User: The target is a cupin 2 conserved barrel domain protein from Leptospiraceae, possibly one domain of a longer chain, and the binder is a nanobody. Numbering runs sequentially along each chain.
Target sequence: MAAQYYDIQDSRRIFGSEVELMKFLKSLLIKDYKIYEMQNEKGTIVPYHAHAHTETILVLEGVMRLIIEEDIVDIYPGQMVTIQPFAVHMAAFPQESGARFYLLYSERGKQKLFPQQD
Starting nanobody sequence: DVQLVESGGGLVQAGGSLGLSCAASGTLSDIFTMGWYRQAPGKQREMVATSNFLGQTKYADSAKGRFTISRDNAKNTVYLQMNSLKPEDTAVYYCNYRRLSIFGPGEDYWGQGTQVTVSS

A model of the two together, with the target as the first chain:
């Protein structure tokens, strides 16, 4: 049962190959999505926040721990989490290597509640 | 399974220019990021510029406006044009190839490095 505030999907189940994932990511750019590759170290905290846009996070390496409303979920490499608008969430990075991930969203307003990290 | 061959380093006077290149070969992926990192003596390796498979580029603040990364996809080669060089740009410059790991072995691959020395 998917939570009201987020969904978790396995990108390898959705996309049959790297080529299919690559085409999907390129298609998002045509639709004016933002795609950022992020790397956060162990112990980094993204504090609680919310925003008006839908946000998808694809974890590439390491583990991202999310607290979304009242749920605690870990996102593993290959998994995507899609966070619904206005869901209150924070992130932590418990593994020694931290995590590397893609951050995907479409700008639909000027609400910038996430830290912008490169 | 990815090999990187760097070239273009050397000695240059402050205010001068250098071009670096890095050719990638081996088992390449469709989702990747290539880039340049540098390490000065006594300092940690730092990102200088990256170019990903989408054509998006990222620059360190110290490089913005002076350095330009570009890529030739047909040759799997990334270039770094460095202009208005300063003594603080002196470092060993490393090419990096980073592949998406979720569909197979994913790892960072590093070149051997090329020395860039900027004299005052």
What does the site on the target look like?

Model: It joins a helix to neighboring strands. The target's helix offers greasy L21, M22, L25 and L29 alongside charged R12, E18 and K26. Its strands add I35, E37, L60, E61, R100 and Y102. In the starting design, CDR1 and CDR2 lie over the helix and reach the strands, while CDR3 touches both. Structures and binding effects alike are computed, the latter from how a structure prediction model rates each interface; nothing here is measured.

User: Trial 1 makes two CDR2 replacements in the starting design, F53V and K58V. How do they fare?

Model: Together they are predicted to be damaging, so the starting design remains the working design. F53 packs on the target's M22, L25 and Y102, and K58's side chain hydrogen-bonds to the backbone of E37. The variant has no reliably predicted pose, so its new contacts are unknown. Valine is smaller than phenylalanine and cannot replace lysine's hydrogen bond, which may explain the loss, though the two effects can't be separated.

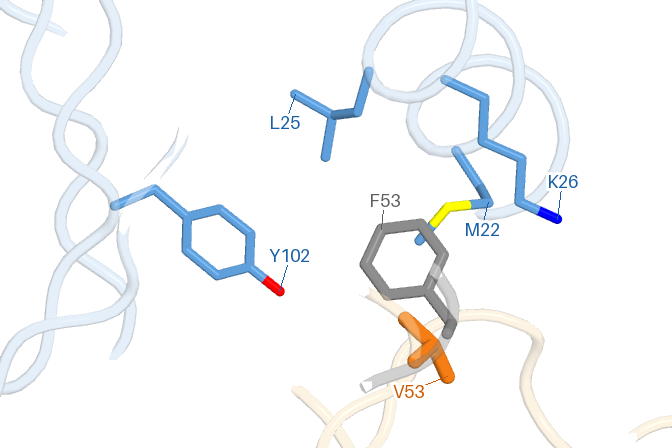
F53V, with the old side chain in gray, the new one in orange and the target's M22, L25, K26 and Y102 in blue. Dashes in these pictures mark polar contacts in a single prediction; only those that persist from model to model count as bonds in the text.

User: Trial 2 pairs I31V in CDR1 with S101H in CDR3. What happens?

Model: The pair is computed to be unfavorable, and the working design stands. I31 packs on the target's E18, L21 and M22, while S101's side chain hydrogen-bonds to the backbone of L60. Neither new side chain is placed with confidence. Histidine is much bulkier than serine and may fit poorly there, but I31V could equally be at fault.

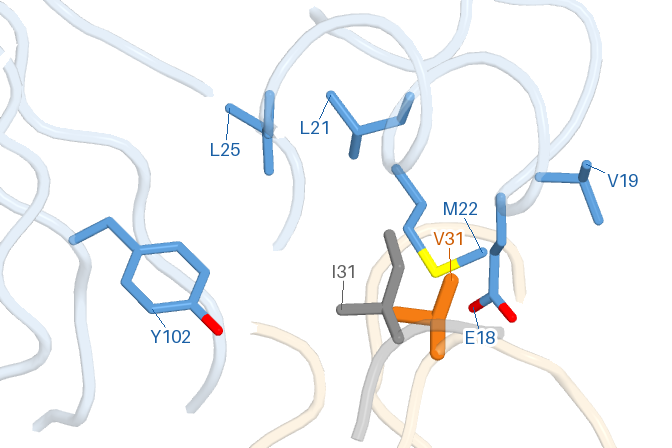
I31V beside the target's E18, L21 and M22.

User: Trial 3 stays in CDR1 with I31R and T33S. Does the working design change?

Model: No, this combination is predicted to be damaging. I31 sits against the target's E18, L21 and M22, and T33 hydrogen-bonds to E37. The model doesn't settle on a pose for the variant. Serine keeps a hydroxyl, so the likelier problem is a charged arginine replacing a greasy side chain near L21 and M22, even with E18 close by.

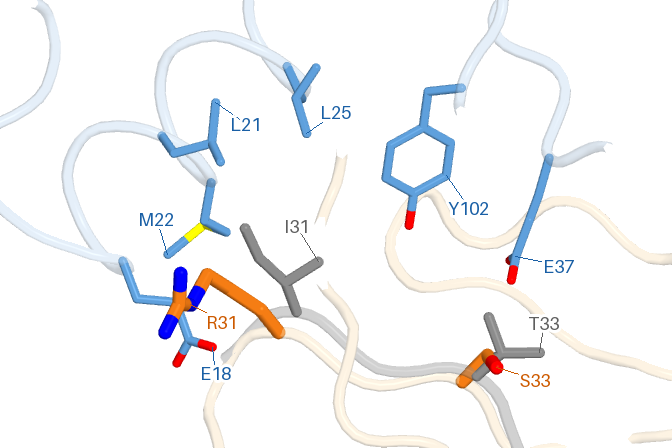
I31R and T33S laid onto the earlier design's pose, with the target's E18, M22 and E37 among the residues drawn.

User: Trial 4 tries D30M in CDR1 and L54D in CDR2. What is the verdict?

Model: The two are computed to be strongly unfavorable together, and neither is kept. D30 packs on the target's E18 and M22, and its backbone hydrogen-bonds to E18, although its own negative charge lies close to that glutamate. L54 packs on K26, L29 and I35. The variant's contacts can't be read with confidence. One plausible cause is a charged aspartate replacing leucine beside L29 and I35.

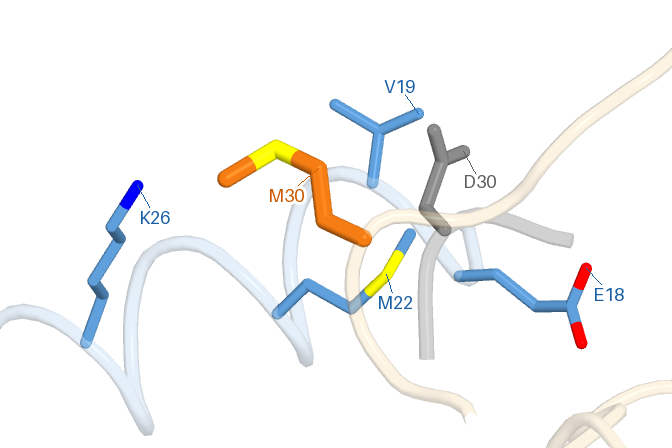
D30M near the target's E18, V19, M22 and K26.

User: Trial 5 makes three replacements: D30S and I31D in CDR1, and L54Y in CDR2. How does the set do?

Model: It is predicted to be severely damaging, leaving the working design as it was. The contacts at stake are those of D30 and I31 with the target's E18 and M22, I31's with L21, and L54's with K26, L29 and I35. No dependable pose shows what replaces them. I31D probably hurts, since it puts a negative charge where a greasy side chain met E18, but the set doesn't isolate it.

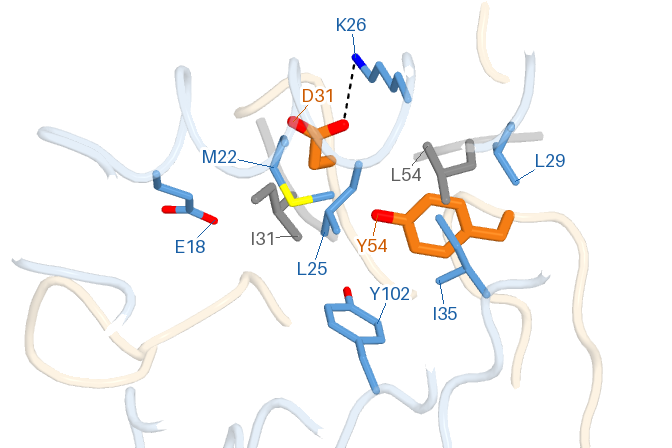
L54Y and I31D, with the target's E18, M22, L29 and I35 among the residues drawn.

User: Trial 6 is a single CDR3 replacement, F103V. What does it do?

Model: Alone, it is computed to be highly unfavorable, so F103 stays. That phenylalanine packs on the target's R12, S17, E18 and L21, at one end of the helix. The valine variant gives no trustworthy picture of its contacts. Valine is smaller and has no aromatic ring, so it probably covers this patch less well.

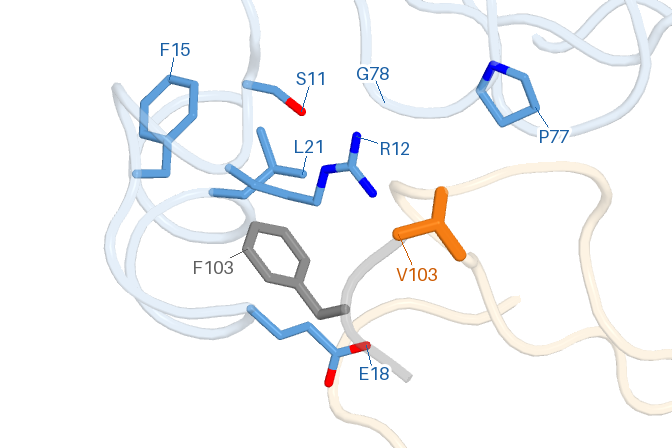
F103V laid onto the earlier design's pose, near the target's R12, E18 and L21.

User: Trial 7 combines K58P in CDR2 with F103L in CDR3. Is either carried forward?

Model: Neither is, because the pair is predicted to be heavily damaging. K58's side chain hydrogen-bonds to the backbone of the target's E37, and F103 packs on R12, S17, E18 and L21. The new interface is not modelled with confidence. Proline can't supply lysine's hydrogen bond, a likely cost, yet this trial alone doesn't show how much F103L contributes.

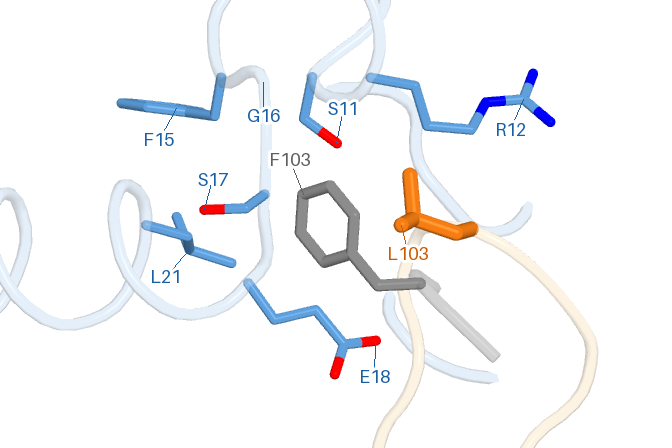
F103L against the target's R12, S17, E18 and L21.

User: Trial 8 changes S29N and T33I in CDR1 and S101T in CDR3. What comes of it?

Model: The trio is computed to be very unfavorable, and the working design is unchanged. S29 only grazes the target's E18, whereas T33 hydrogen-bonds to E37 and S101's side chain does so to the backbone of L60. What the new side chains touch remains unclear. Isoleucine has no polar group to bond with E37, which may matter most here, as threonine at 101 retains a hydroxyl.

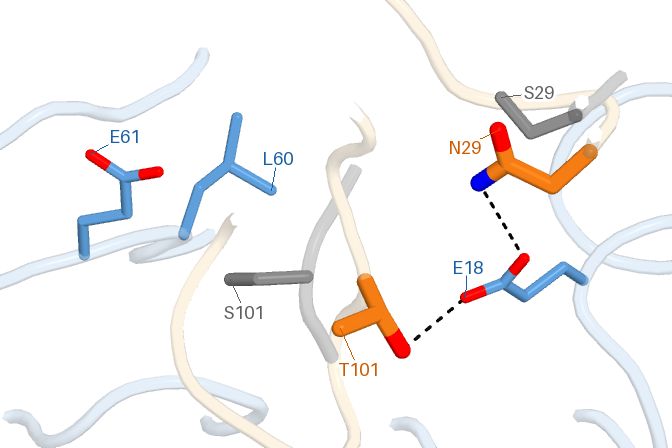
S101T and S29N, with the target's E18, L60 and E61.

User: Trial 9 pairs F53H in CDR2 with I102Y in CDR3. How is it rated?

Model: As strongly damaging, by prediction, so both original residues remain. F53 packs on the target's M22, L25 and Y102; I102 packs on L21, L58, L60 and G78. The variant's pose is too uncertain to show the new contacts. Both replacements bring more polar side chains to largely greasy surroundings, a reasonable but unproven explanation.

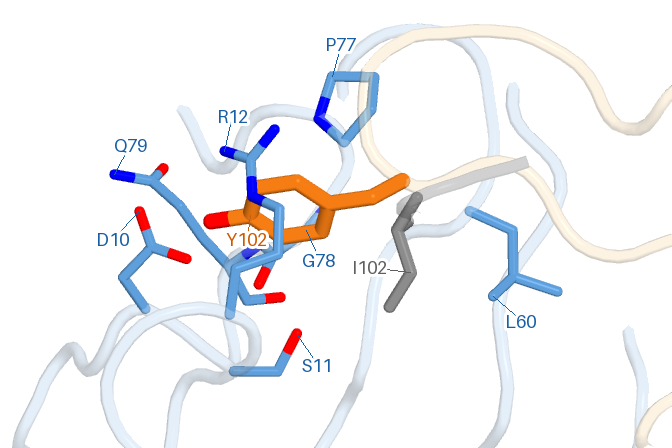
I102Y laid onto the earlier design's pose, near the target's R12, L60, P77 and G78.

User: Trial 10 tests T33V by itself in CDR1. What does the single change show?

Model: In this design it is predicted to be severely damaging, and T33 is retained. T33 hydrogen-bonds to the target's E37. Valine is close to threonine in size but lacks the hydroxyl, so losing that bond is the natural inference, even though the variant's own pose is uncertain.

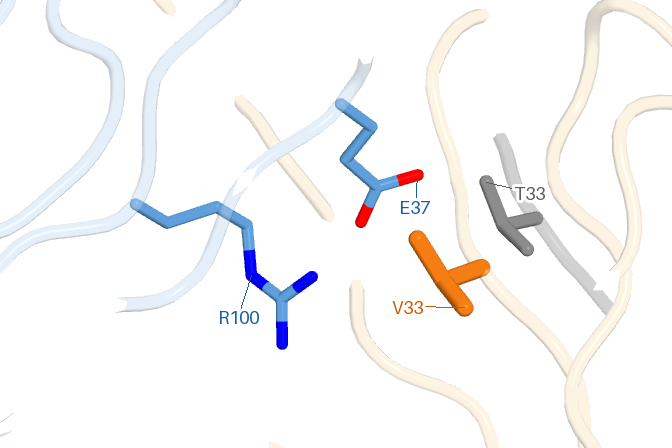
T33V beside the target's E37 and R100.

User: Trial 11 takes F103L on its own. Does leucine serve in CDR3?

Model: Apparently not: the replacement is computed to be highly unfavorable, and the working design keeps F103. The original ring packs on the target's R12, S17, E18 and L21, while leucine's contacts aren't resolved. Leucine is greasy too, so the aromatic ring itself seems to matter. F103L is therefore enough to cause a large predicted loss without K58P.

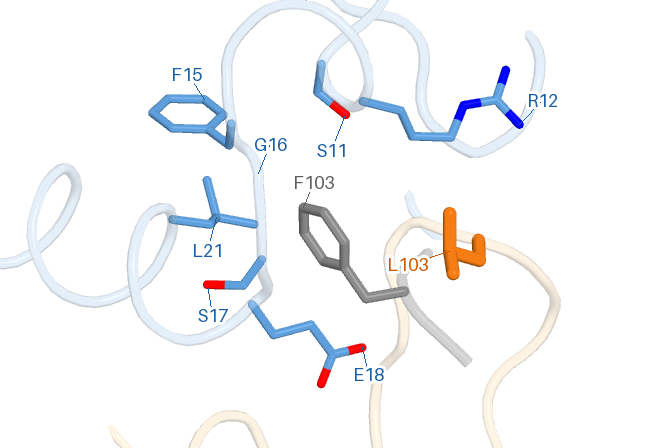
F103L near the target's R12, E18 and L21.

User: Trial 12 joins S29H in CDR1 with L100F in CDR3. What is the result?

Model: The pair is predicted to be damaging and is set aside. Both positions are peripheral in this design: S29 merely brushes the target's E18, and L100 makes slight contact with E18, L60 and Y102. With no firm pose for the variant, the contacts don't explain the loss.

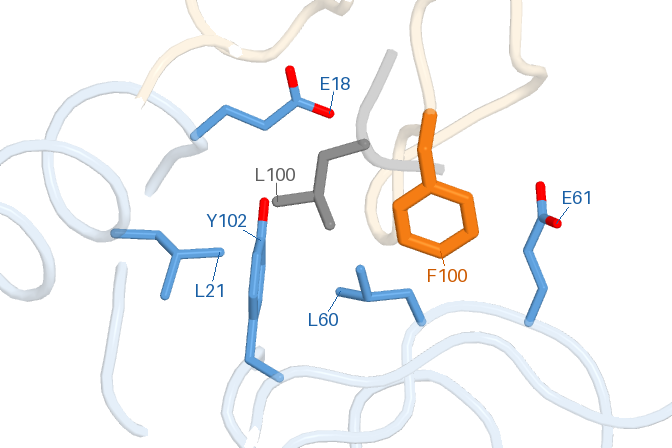
L100F near the target's E18, L60, E61 and Y102.

User: Trial 13 returns to CDR1 with T33Y alone. What does tyrosine do?

Model: It is computed to be favorable, and T33Y enters the working design. Y33 keeps the hydrogen bond to the target's E37 and also packs on E37 and R100. The whole pose shifts: R98 gains a salt bridge with E61, I31 trades L21 for V19, and L54 reaches Y102. D30 loses its backbone hydrogen bond to E18 but also moves away from that like charge. Tyrosine's larger aromatic surface, with its hydroxyl, probably suits this spot.

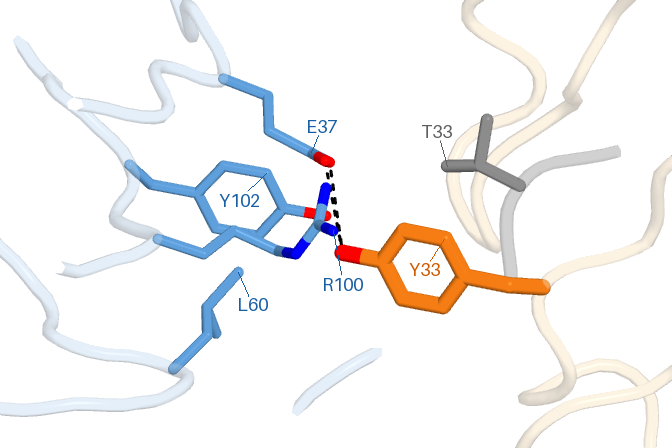
T33Y with the target's E37, L60, R100 and Y102.

User: Trial 14 builds on that design with S29G and D30P, both in CDR1. How do they score?

Model: Together they are predicted to be advantageous, and both are carried forward. In the shifted pose, D30 packs on the target's M22 and forms a salt bridge with K26; P30 gives up that bridge and packs on V19 and M22. S29 has only a marginal touch on V19, and G29 has no steady contact. Elsewhere, F32 now packs on M22, L60 and Y102, while I31 loses E18 and V19 and L100 loses E61. The added greasy contact may outweigh the lost charge pairing, but credit can't be divided between the two.

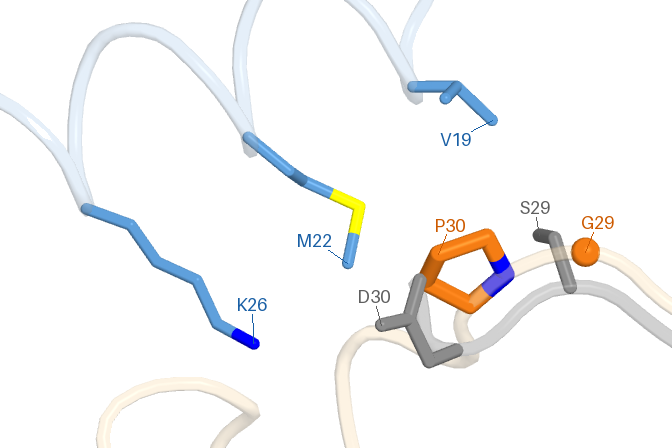
D30P and S29G, with the target's V19, M22 and K26.

User: Trial 15 makes three replacements in the working design: I31L and Y33V in CDR1, and P105G in CDR3. Is valine at 33 any different here?

Model: The set is computed to be favorable, and all three join the working design. I31 only skims the target's M22, whereas L31 packs on M22 and E18. Y33 loses its hydrogen bond to E37, and V33 barely meets E37 and R100. However, N52 now packs on E37, K58's side chain hydrogen-bonds to its backbone, and P30 reaches E18. F32 gives up M22, L60 and Y102, and residue 105 has no steady contact before or after. Polar partners elsewhere may make up for Y33, though no single replacement can be credited.

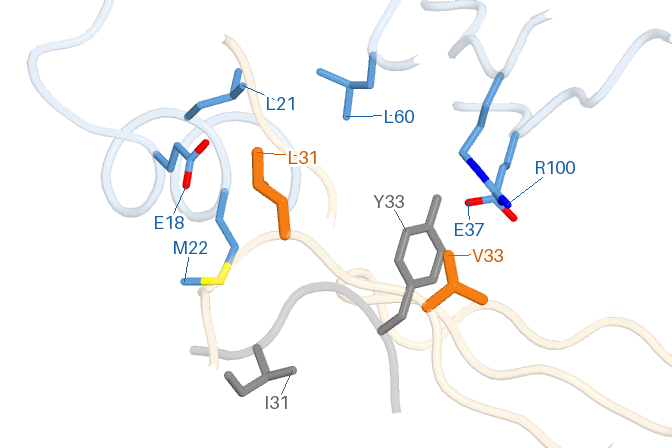
Y33V and I31L near the target's E18, M22, E37 and R100.

User: Trial 16 takes that design and makes two CDR3 replacements, R98K and S101H. What follows?

Model: They are predicted to be severely damaging together, so R98 and S101 stay. R98 packs on the target's E61 and forms a salt bridge with it, despite the like charge of nearby R100. S101 hydrogen-bonds to E18 in this pose. The variant's interface isn't confidently modelled. Lysine keeps the positive charge, so charge loss can't be the reason; histidine's bulk at 101 is one possibility.

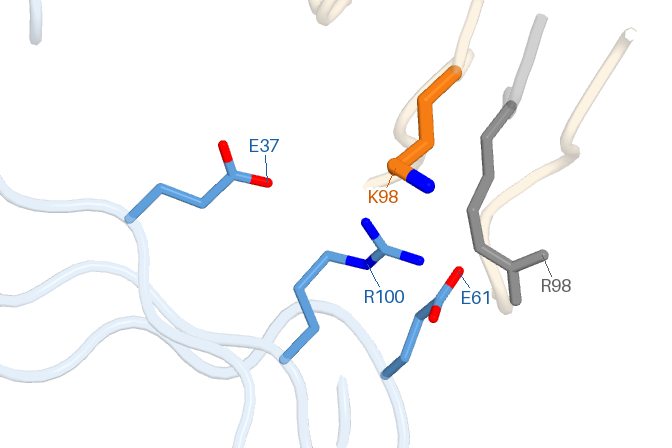
R98K with the target's E37, E61 and R100.

User: Trial 17 tries N52D in CDR2 with L100H and G104I in CDR3. Do any of them stay?

Model: None do; the trio is computed to be strongly unfavorable. N52 hydrogen-bonds to and packs on the target's E37, L100 packs on L60, E61 and R100, and G104 lightly touches L60 and P77. The replacement contacts are unresolved. Aspartate would set a negative charge beside E37, a likely penalty, but the other two changes may contribute.

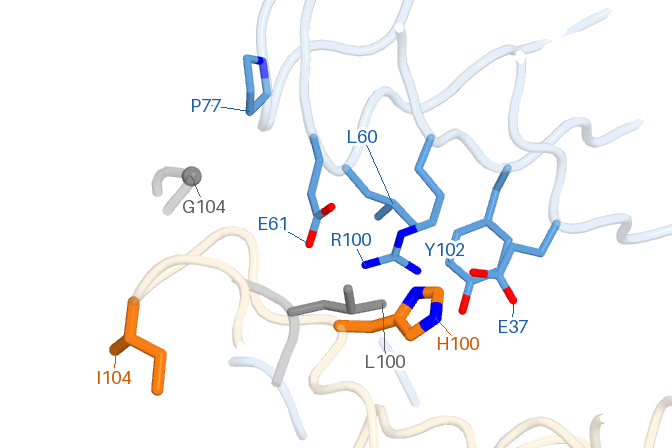
L100H and G104I, with the target's L60, E61, P77 and R100.

User: Which design comes out best overall?

Model: The one from trial 15, which differs from the start by S29G, D30P, I31L, T33V and P105G. Its predicted gain over the start is large, and its interface is modelled with confidence. Whether it actually binds is unknown.
Final nanobody sequence: DVQLVESGGGLVQAGGSLGLSCAASGTLGPLFVMGWYRQAPGKQREMVATSNFLGQTKYADSAKGRFTISRDNAKNTVYLQMNSLKPEDTAVYYCNYRRLSIFGGGEDYWGQGTQVTVSS

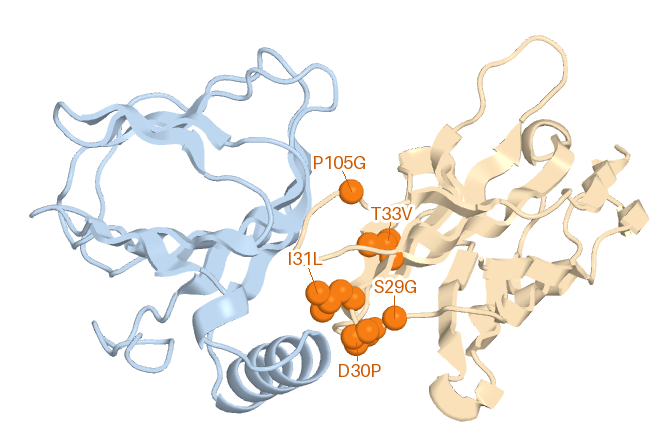
The whole final complex, with the target in pale blue, the binder in pale orange and the side chains that differ from the start as orange spheres.

User: So what does this target want from a binder?

Model: The predictions favor greasy side chains over the target's helix. In the final design, P30, L31, F53 and L54 cover E18, M22, L25 and their neighbors. At 31, valine, arginine and aspartate all appear in losing combinations, and leucine in a winning one. F103 offers the clearest lesson: both leucine and valine fail there on their own, so an aromatic ring is favored near R12.

The strands call for polar partners. N52 and K58 engage E37, Q56's side chain hydrogen-bonds to the backbone of I35, and R98 pairs with E61. L100 adds greasy contact by L60, and S101 hydrogen-bonds to E18, where the small serine looks safer than histidine.

Position 33 depends on context. Tyrosine helps and valine hurts in the starting design, yet valine is accepted later, alongside other changes. The predictions advise against acidic side chains at 31 and 52, next to the target's glutamates, and against polar replacements at 53 and 102. Those cautions rest on combined changes, so they are weaker than the lesson at 103.